# Side-chain changes in a minibinder against a Flavobacterium lipocalin-like protein

The target is a lipocalin-like domain-containing protein from Flavobacterium.

Target sequence: MKKIFGLLLTLACLAGCSSDDNAKKDAVSLDQLAKRWYYKATKIGNSSSDYVHQPCGKDYLEFVAPNTVKELHWTDCQQDPETETGTYTVNAEINQLTTTLGTETVTYIIKKLNSKELEAETSIANAKVTFVFTSVP

Starting binder sequence: QKKKKKSRFIERIKRPIIQILKELIKKFKKKKKKNSKKIIKILEILLFIAENSDDNEEVIKIILIILQKILKKMQQ

Structure prediction before any mutation:
């Protein structure tokens, strides 16, 4: 009898209603993260700088579920692009994305994520920098 | 002893800093206000330092902090 009550209480806690999708006006669906994201722009304060790609190909991050991130970077068009494979984690409760590529670990807050756009904000020396990506080639 | 590996992350921040500084200089030169001469000189010094930083992380961070303060003041 005590085991059944403990199980029921645990299930009740887990089944706690998240009753208001109305509070989520800008739903961030982390299911959209696992795709290829081309660099598009970088925001600092209220200013934005467009990302300049090589004419031969675009630079991107690619997330492959459950925990693999790949980066491709064109230094110039006479060489094969540089690639790096690393890991990522997501804390969906706070929209946090952490990537490790080589020796660099970066933590972002996902500000926007839909089928076509990813905006990921990081903090550097108390200054905020937002990287903007598109899934559209 | 740390190896001097280029941080691609710092490079990805340095480029937008330089582009934003260049656009701000253009904006203030176009307006031709009297107080713009001082601000233009400050922005030109920051741009020179950023372009000659050799991706030094501490220099780029300091420039980013200053740039963010300038952008915040312009926002009012």
């Amino acid at each position: 009898m005590k085991k059944i009550f403990g199980l029921l209480l645990t299930l009740a806690c887990l089944a706690g209603c998240s009753s208001d999708d109305n509070a989520k006006k800008d739903a961030v669906s982390l299911d959209q993260l696992a795709k290829r994201w081309y660099y598009k722009a970088t925001k600092i304060g209220n200013s934005s700088s467009d990302y300049v790609h090589q004419p031969c190909g675009k630079d991107y991050l690619e997330f492959v579920a459950p925990n693999t991130v790949k980066e491709l970077h064109w230094t110039d068009c006479q060489q094969d692009p540089e690639t790096e494979t690393g890991t990522y984690t997501v804390n969906a409760e706070i929209n946090q994305l952490t990537t490790t590529l080589g020796t660099e670990t970066v933590t972002y807050i996902i500000k926007k994520l839909n089928s076509k756009e990813l905006e990921a904000e990081t903090s550097i020396a108390n200054a905020k920098v937002t990287f903007v990506f598109t899934s559209v080639p | 002893q740390k190896k001097k590996k280029k941080s691609r992350f710092i490079e990805r921040i340095k480029r937008p800093i330089i582009q934003i500084l260049k656009e701000l200089i253009k904006k203030f030169k176009k307006k031709k206000k009297k107080n713009s001469k001082k601000i233009i000189k400050i922005l030109e010094i920051l741009l020179f330092i950023a372009e000659n930083s050799d991706d030094n992380e501490e220099v780029i961070k300091i420039i980013l902090i200053i740039l963010q303060k300038i952008l915040k003041k312009m926002q009012q």

Every structure and every effect on binding reported here comes from computation, not from experiment.

## Round 1: F9V and P16I

Both changes fall in helix 1 of the starting binder, which serves as the baseline until a variant improves on it. F9 packs against target V106, T122, I124 and F131, and P16 against target T42.

The variant is predicted to underperform the baseline by a wide margin. I16 still meets T42, but V9 reaches only target E104. Valine is probably too short for the largely hydrophobic patch that phenylalanine covers.

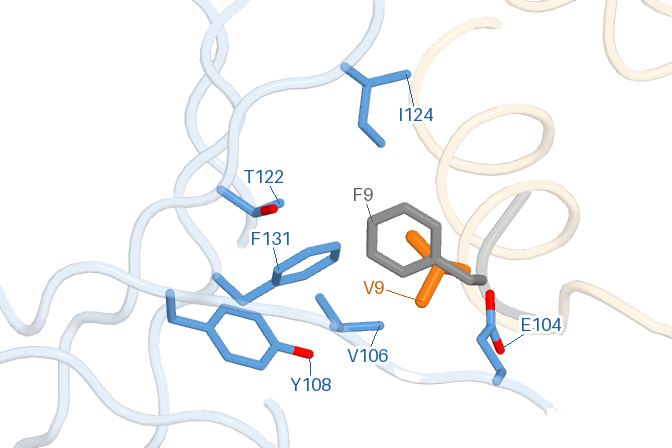
F9V near target V106, T122, I124 and F131, with the old side chain gray, the new one orange and target residues blue. In every panel, a dashed line is a polar contact in that particular model; the text goes by what most predictions agree on, which may be fewer bonds.

## Round 2: I20Y, L64F and L71N

Binder I20, in helix 1, rests on target I44, S47 and S49. In helix 3, L64 contacts target I44, I124, A127 and V129, while L71 contacts I44 and S47.

The variant's modelled grip is far looser than before. Y20 loses S49, and N71 makes no stable contact. F64 keeps its partners, but binder Q68 loses its hydrogen bond to the target K128 backbone. Two bulky rings and a polar amide may fit poorly around I44.

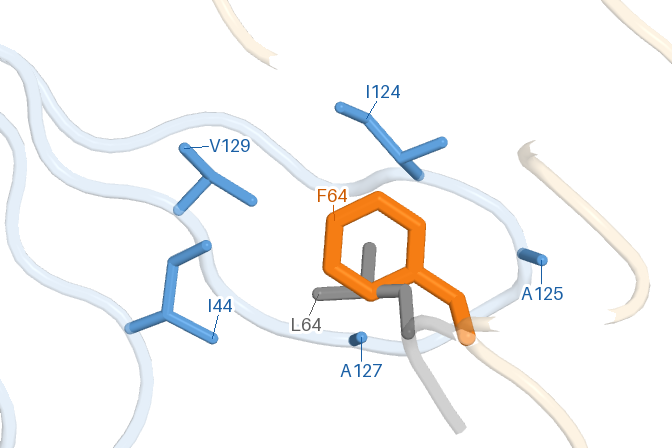
L64F beside target I44, I124, A127 and V129.

## Round 3: F9Y, R12G and L71M

Binder F9 covers the patch around target I124, and L71 lies against target I44 and S47. R12, in helix 1, packs against and hydrogen-bonds to target Y39 and forms a salt bridge with target E71.

The prediction is greatly weakened binding relative to the baseline. No reliable bound arrangement emerges. Glycine removes the arginine side chain and tends to destabilize helices, a plausible cause that cannot be separated from the other changes.

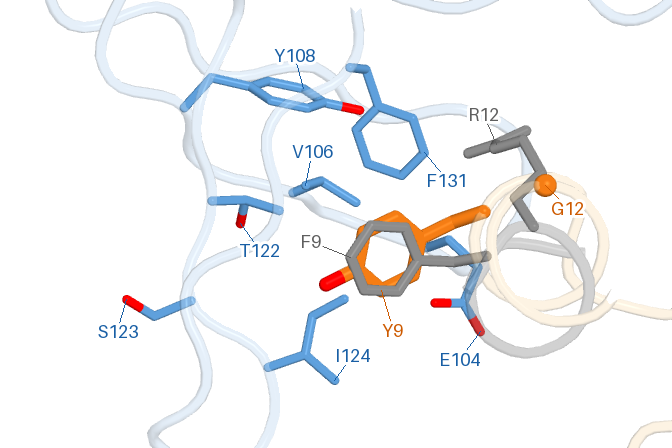
F9Y and R12G, with target E104, V106, I124 and F131.

## Round 4: Q68R and Q75N

In binder helix 3, Q68 packs against target A127 and hydrogen-bonds to the backbone of target K128. Q75 only grazes target N46.

Predicted binding after these changes is worse than that of the baseline. N75 gains packing and a hydrogen bond with N46, but R68 merely brushes target N126, A127 and K128. The lost backbone bond, or a positive charge placed near K128, may outweigh the gain.

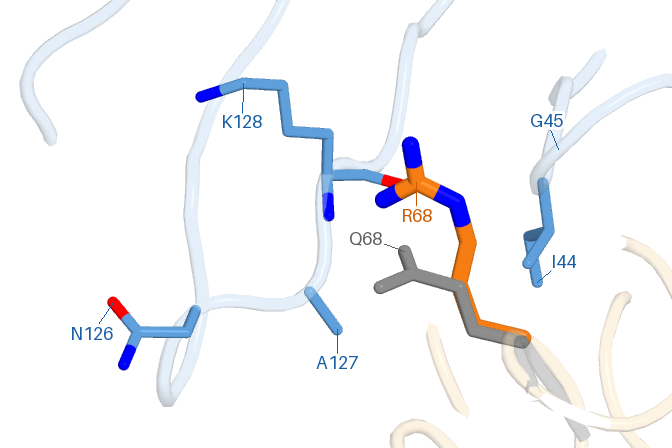
Q68R near target N126, A127 and K128.

## Round 5: F9R and P16Y

These changes replace binder F9, which contacts target V106, T122, I124 and F131, and binder P16, which contacts target T42.

The variant is expected to fall far short of the baseline, and its position on the target is uncertain. A charged arginine is probably a poor partner for the hydrophobic patch, and tyrosine may also crowd T42.

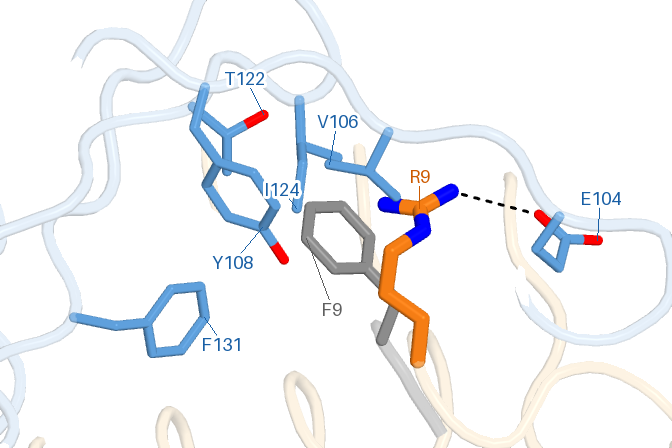
F9R with target V106, T122, I124 and F131.

## Round 6: F9Q, K61R and Q68M

Binder F9 sits on the V106 and F131 patch of the target. In helix 3, K61 packs against target I124 and A125, and Q68 bonds to the target K128 backbone.

The computed grip is looser than before. Q9 retains V106 and I124, and its backbone hydrogen-bonds to target E104, but it misses T122 and F131. R61 keeps only A125. M68 packs against target I44, G45 and A127 without the K128 bond. Reduced nonpolar coverage around I124 may contribute.

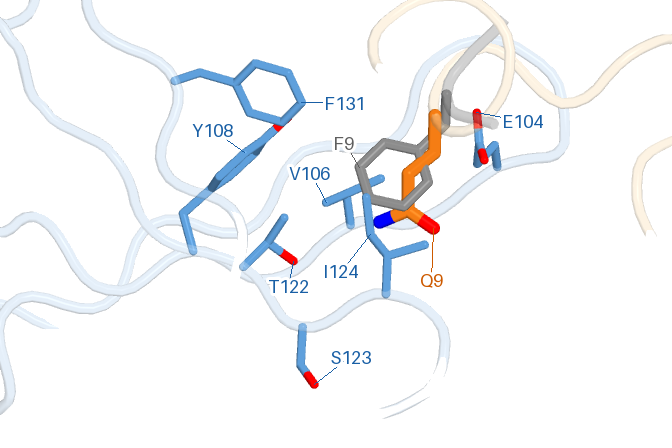
F9Q near target E104, V106, I124 and F131.

## Round 7: R8A, K61E and L71K

Binder R8, in helix 1, packs against and hydrogen-bonds to target H73 and pairs with target E82. Binder K61 lies on target I124 and A125, and L71 on target I44 and S47.

Binding is predicted to weaken sharply relative to the baseline, with no dependable model of the complex. The changes remove a salt bridge, reverse a charge and put a new charge beside I44, any of which could be costly.

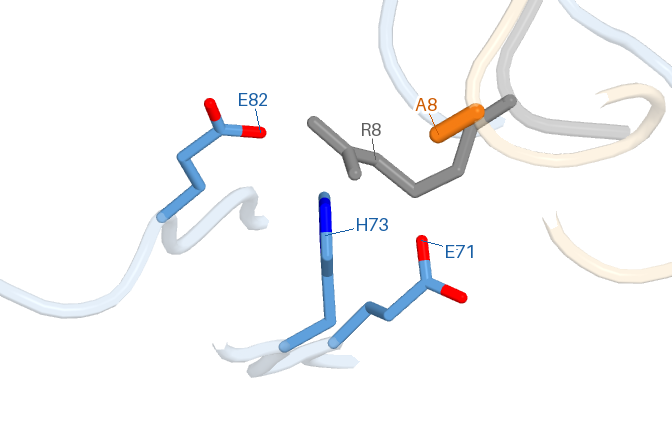
R8A with target E71, H73 and E82.

## Round 8: I13V, Q19G and L71I

In binder helix 1, I13 packs against target I124, while Q19 lightly touches target S49, D50 and V52. Binder L71 contacts target I44 and S47.

Modelled binding after these changes is much worse than that of the baseline. The binder shifts on the target. I71 keeps both partners, but V13 and G19 make only glancing contact, and binder F9 loses target V106 and T122. The shift may explain the loss, although the contacts do not reveal its cause.

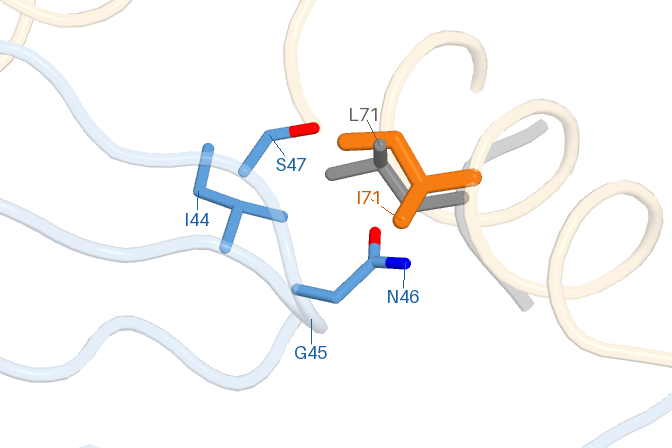
L71I near target I44 and S47, with the old binder superimposed on the new pose.

## Round 9: R12I and Q75N

Binder R12 makes a hydrogen bond and packing contact with target Y39 and a salt bridge with target E71. Binder Q75 sits at the fringe of target N46.

The variant is predicted to underperform the baseline. I12 packs against Y39 and target H73 but can form neither polar link, and N75 packs against N46. Binder E11 and R15 gain hydrogen bonds to target H73 and Y51, respectively, though E11 also approaches the like-charged target E82. This acidic area probably favors a positive side chain.

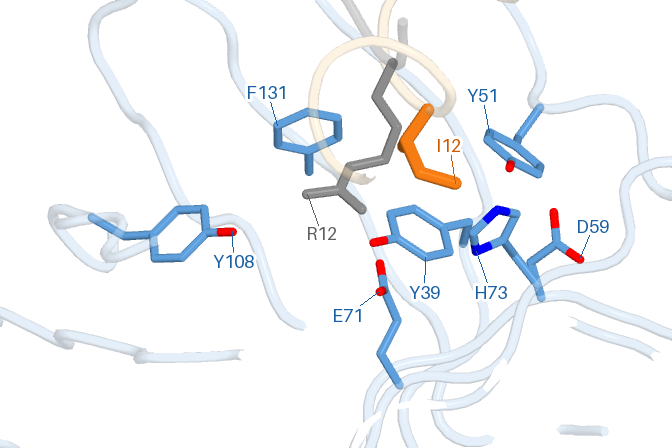
R12I among target Y39, E71 and H73.

## Round 10: Q19R, I20R and L71F

Binder Q19 skims target S49, D50 and V52. Binder I20 and L71 both pack against target I44 and S47, and I20 also reaches S49.

The expected grip is much looser than before, and the binder finds no convincing placement. The strands around I44 may suit compact aliphatic side chains better than a long charged one or an aromatic ring.

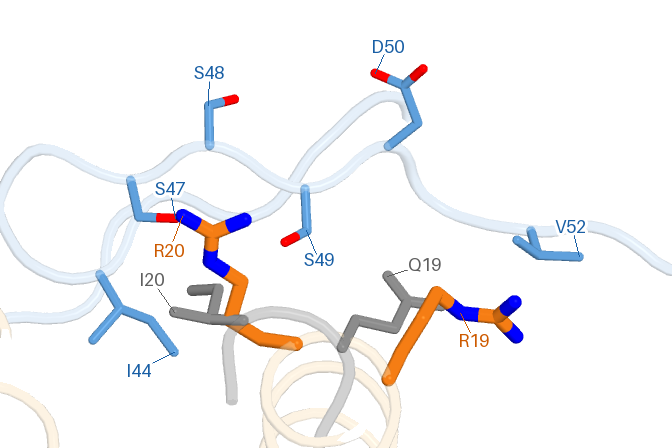
Q19R and I20R, with target I44, S47, S49, D50 and V52.

## Round 11: I17Y and K61R

Binder I17, in helix 1, makes only marginal contact with target I44. Binder K61 packs against target I124 and A125.

The computation points to greatly weakened binding relative to the baseline. With no trustworthy bound structure, contacts offer no explanation. Tyrosine may be too large for position 17, but arginine could also be responsible.

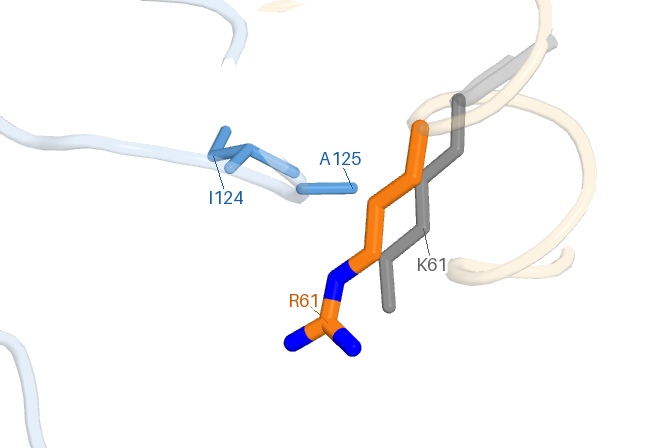
K61R beside target I124 and A125.

## Round 12: I13V and F28L

Both positions lie in binder helix 1. I13 packs against target I124, and F28 has no persistent contact with the target.

Predicted binding after these changes is better than that of the baseline, and this variant becomes the new baseline. V13 keeps I124, while L28 stays off the interface. Binder R8 gains a hydrogen bond to target Y51 and packing against target E71, and R12 bonds to target Y108. Their respective salt bridges to target E82 and E71 disappear. Helix 1 may sit slightly differently, but neither change can be credited alone. Valine is evidently acceptable here, despite its presence in round 8.

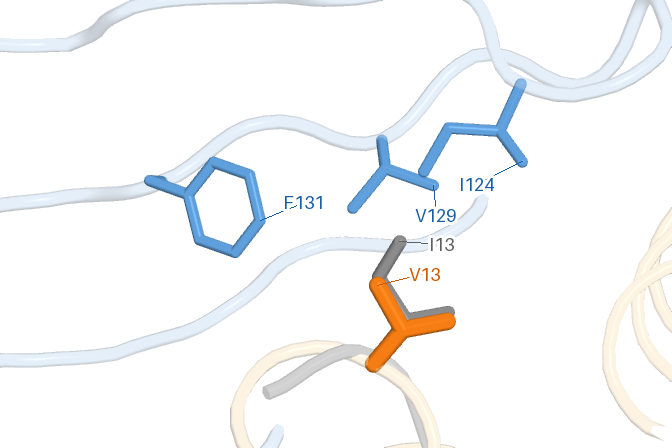
I13V near target I124, V129 and F131.

## Round 13: R12K, P16G and L64E

Binder R12 now hydrogen-bonds to target Y39 and Y108 and packs against Y39 and F131. Binder P16 rests on target T42, and L64 on target I44, I124, A127 and V129.

The variant is predicted to underperform the baseline substantially. K12 keeps the packing and finds polar partners in target Y51, H73 and D59. However, G16 scarcely reaches T42, and E64 loses I124 and V129. A carboxylate in this nonpolar cluster is a likely liability, and glycine may loosen helix 1.

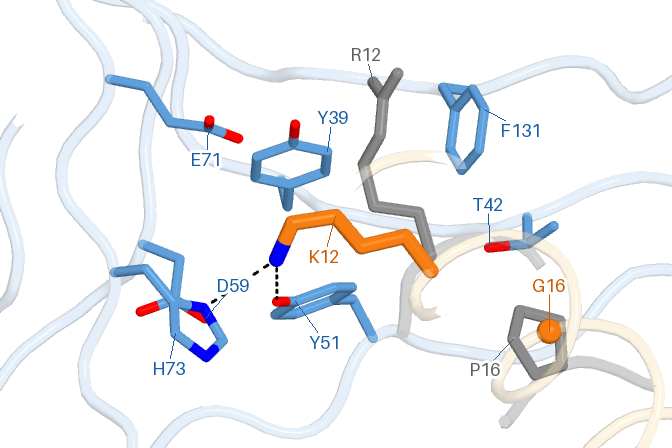
R12K and P16G, with target Y39, T42, Y51, D59 and H73.

## Round 14: K5Y, F9I and M74I

Neither K5, in the binder's opening loop, nor M74, in helix 3, has a lasting target contact. In the current baseline, F9 packs only against target I124, and its backbone hydrogen-bonds to target E104.

The modelled grip is tighter than before, so all three changes are carried forward. I9 keeps the backbone bond and packs against target E104, V106, I124 and F131, while Y5 and I74 remain out of contact. Binder V13 adds target V129, and R12 recovers its salt bridge to target E71, although R8 and R12 each lose a hydrogen bond. Isoleucine, slightly longer than valine, plausibly fits the patch well, but its effect is not isolated.

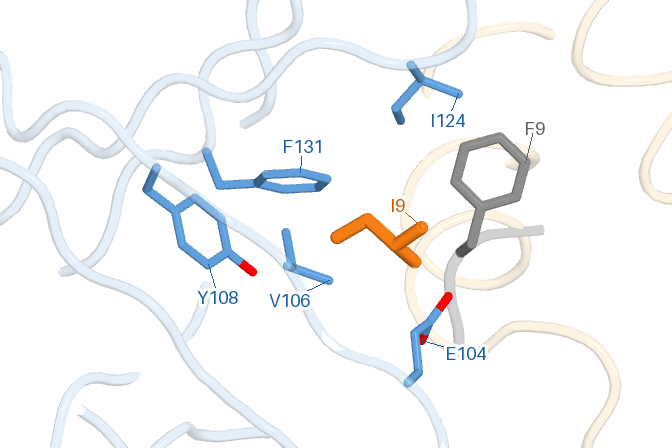
F9I among target E104, V106, I124 and F131.

## Round 15: S7R, K61M and Q68E

Binder S7, in the opening loop, hydrogen-bonds to target E104. Binder K61 contacts target I124 and A125, and Q68 engages target A127 and the K128 backbone.

The predicted effect is weakened binding relative to the baseline. R7 packs against E104 without a hydrogen bond, and M61 loses I124. E68 preserves both glutamine contacts and adds target I44. Losing the serine bond or placing a charge near I44 could account for the decline.

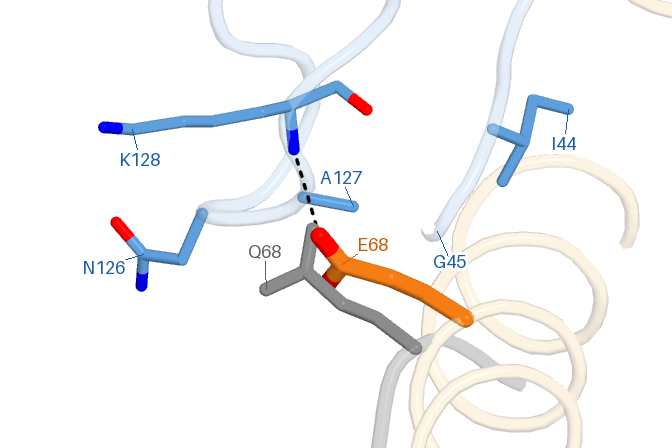
Q68E near target I44, A127 and K128.

## Round 16: K2P and Q75A

Binder K2, in the opening loop, makes no regular target contact. Q75 now packs against target N46 and hydrogen-bonds to its side chain, its backbone and target S47.

Computed binding after these changes is on par with that of the baseline, which is retained. P2 stays clear of the target, and A75 only brushes N46. Binder R8 gains hydrogen bonds to target Y39 and Y108. Either these compensate, or the bonds at the end of helix 3 contribute little.

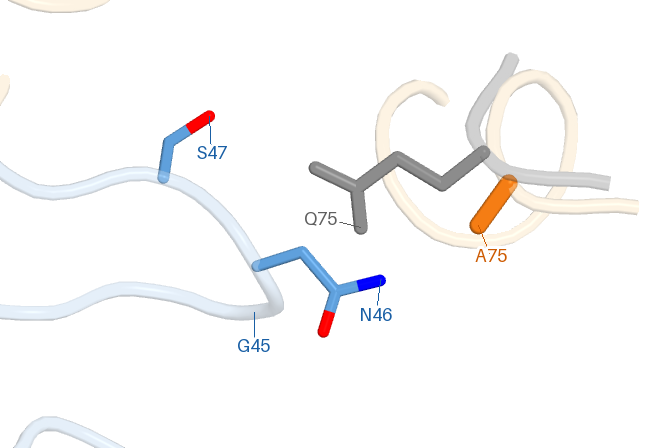
Q75A beside target G45, N46 and S47.

## Round 17: Q19L and L64M

Binder Q19 packs against target S49, and L64 against target I44, I124, A127 and V129.

The variant is expected to underperform the baseline. L19 keeps S49, but M64 loses A127 and V129. Binder Q68 moves its hydrogen bond from the backbone of target K128 to that of A127, and L71 loses target S47. Branched leucine probably seats helix 3 better than flexible methionine does.

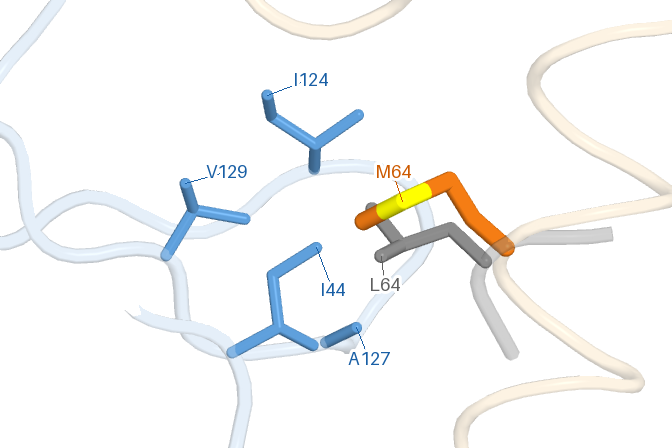
L64M among target I44, I124, A127 and V129.

## Round 18: R8Q and Q75N

Binder R8 forms salt bridges with target E71 and E84, and its backbone hydrogen-bonds to target E104. Binder Q75 bonds to target N46 and S47.

The predicted grip is far looser than before. Q8 retains only the backbone bond, and N75 has no consistent contact. Because alanine at position 75 is tolerated in round 16, the lost salt bridges are the likelier cause.

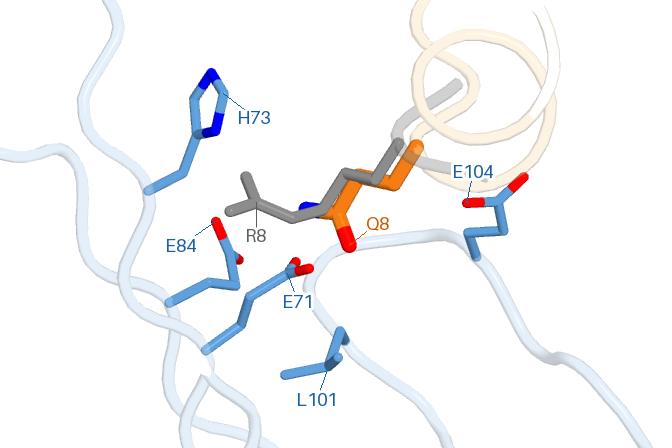
R8Q near target E71, E84 and E104.

## Round 19: Q19G, N35E and L71I

Binder Q19 contacts target S49, and L71 contacts target I44 and S47. N35, in helix 2, lies off the interface.

Predicted binding is essentially unchanged relative to the baseline, so the changes are not kept. I71 preserves both contacts, G19 grazes S49, and E35 finds no steady partner. The loss in round 8 therefore seems to depend on the surrounding sequence, since all three of its changes are tolerated here.

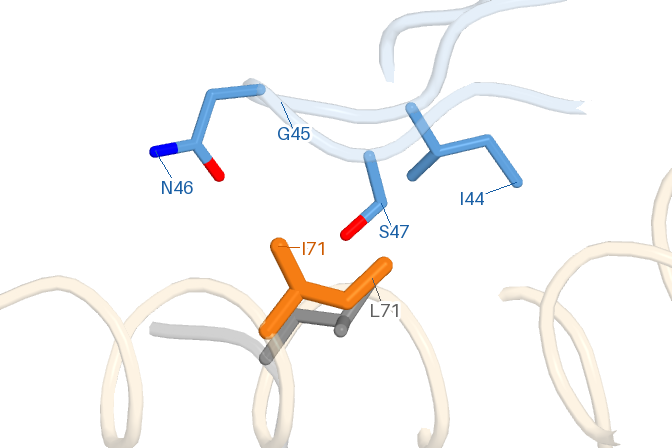
L71I beside target I44 and S47.

## The final design and what the target favors

The best design is the round 14 variant, which carries K5Y, F9I, I13V, F28L and M74I. It is predicted to bind better than the starting binder, and its interface is modelled with confidence.

Final binder sequence: QKKKYKSRIIERVKRPIIQILKELIKKLKKKKKKNSKKIIKILEILLFIAENSDDNEEVIKIILIILQKILKKIQQ

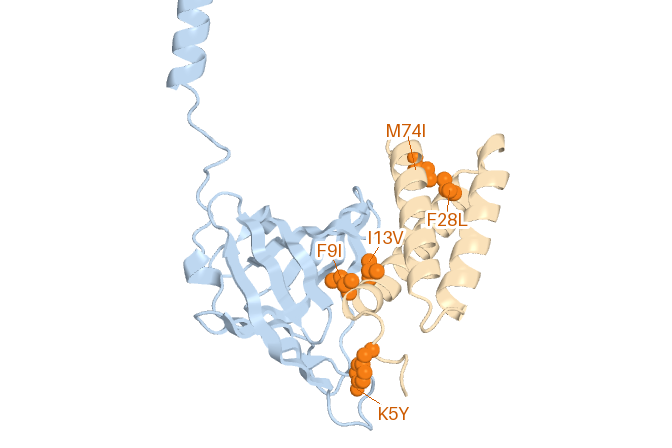
The whole final complex, with the target pale blue, the binder pale orange and side chains that differ from the start as orange spheres.

Because every round combines changes, preferences at single positions are inferences. The predictions favor branched aliphatic side chains on the target's hydrophobic strands. Binder I9 and V13 cover target V106, I124, V129 and F131. Binder I20, L64 and L71 surround target I44, with L64 also reaching I124, A127 and V129. Isoleucine appears acceptable at position 71.

Beside this core, the predictions favor arginine at binder positions 8 and 12, where R8 pairs with target E71 and E84, and R12 with E71 while packing against Y39, H73 and F131. They also support keeping binder S7 for target E104, P16 for T42, K61 for I124 and A125, and Q68 for the K128 backbone. Positions 19 and 75 appear more forgiving.

The changes to avoid, on these predictions, are removing the positive charge at 8 or 12, placing valine or a polar residue at 9, and introducing charges or aromatic rings at 20, 64 or 71.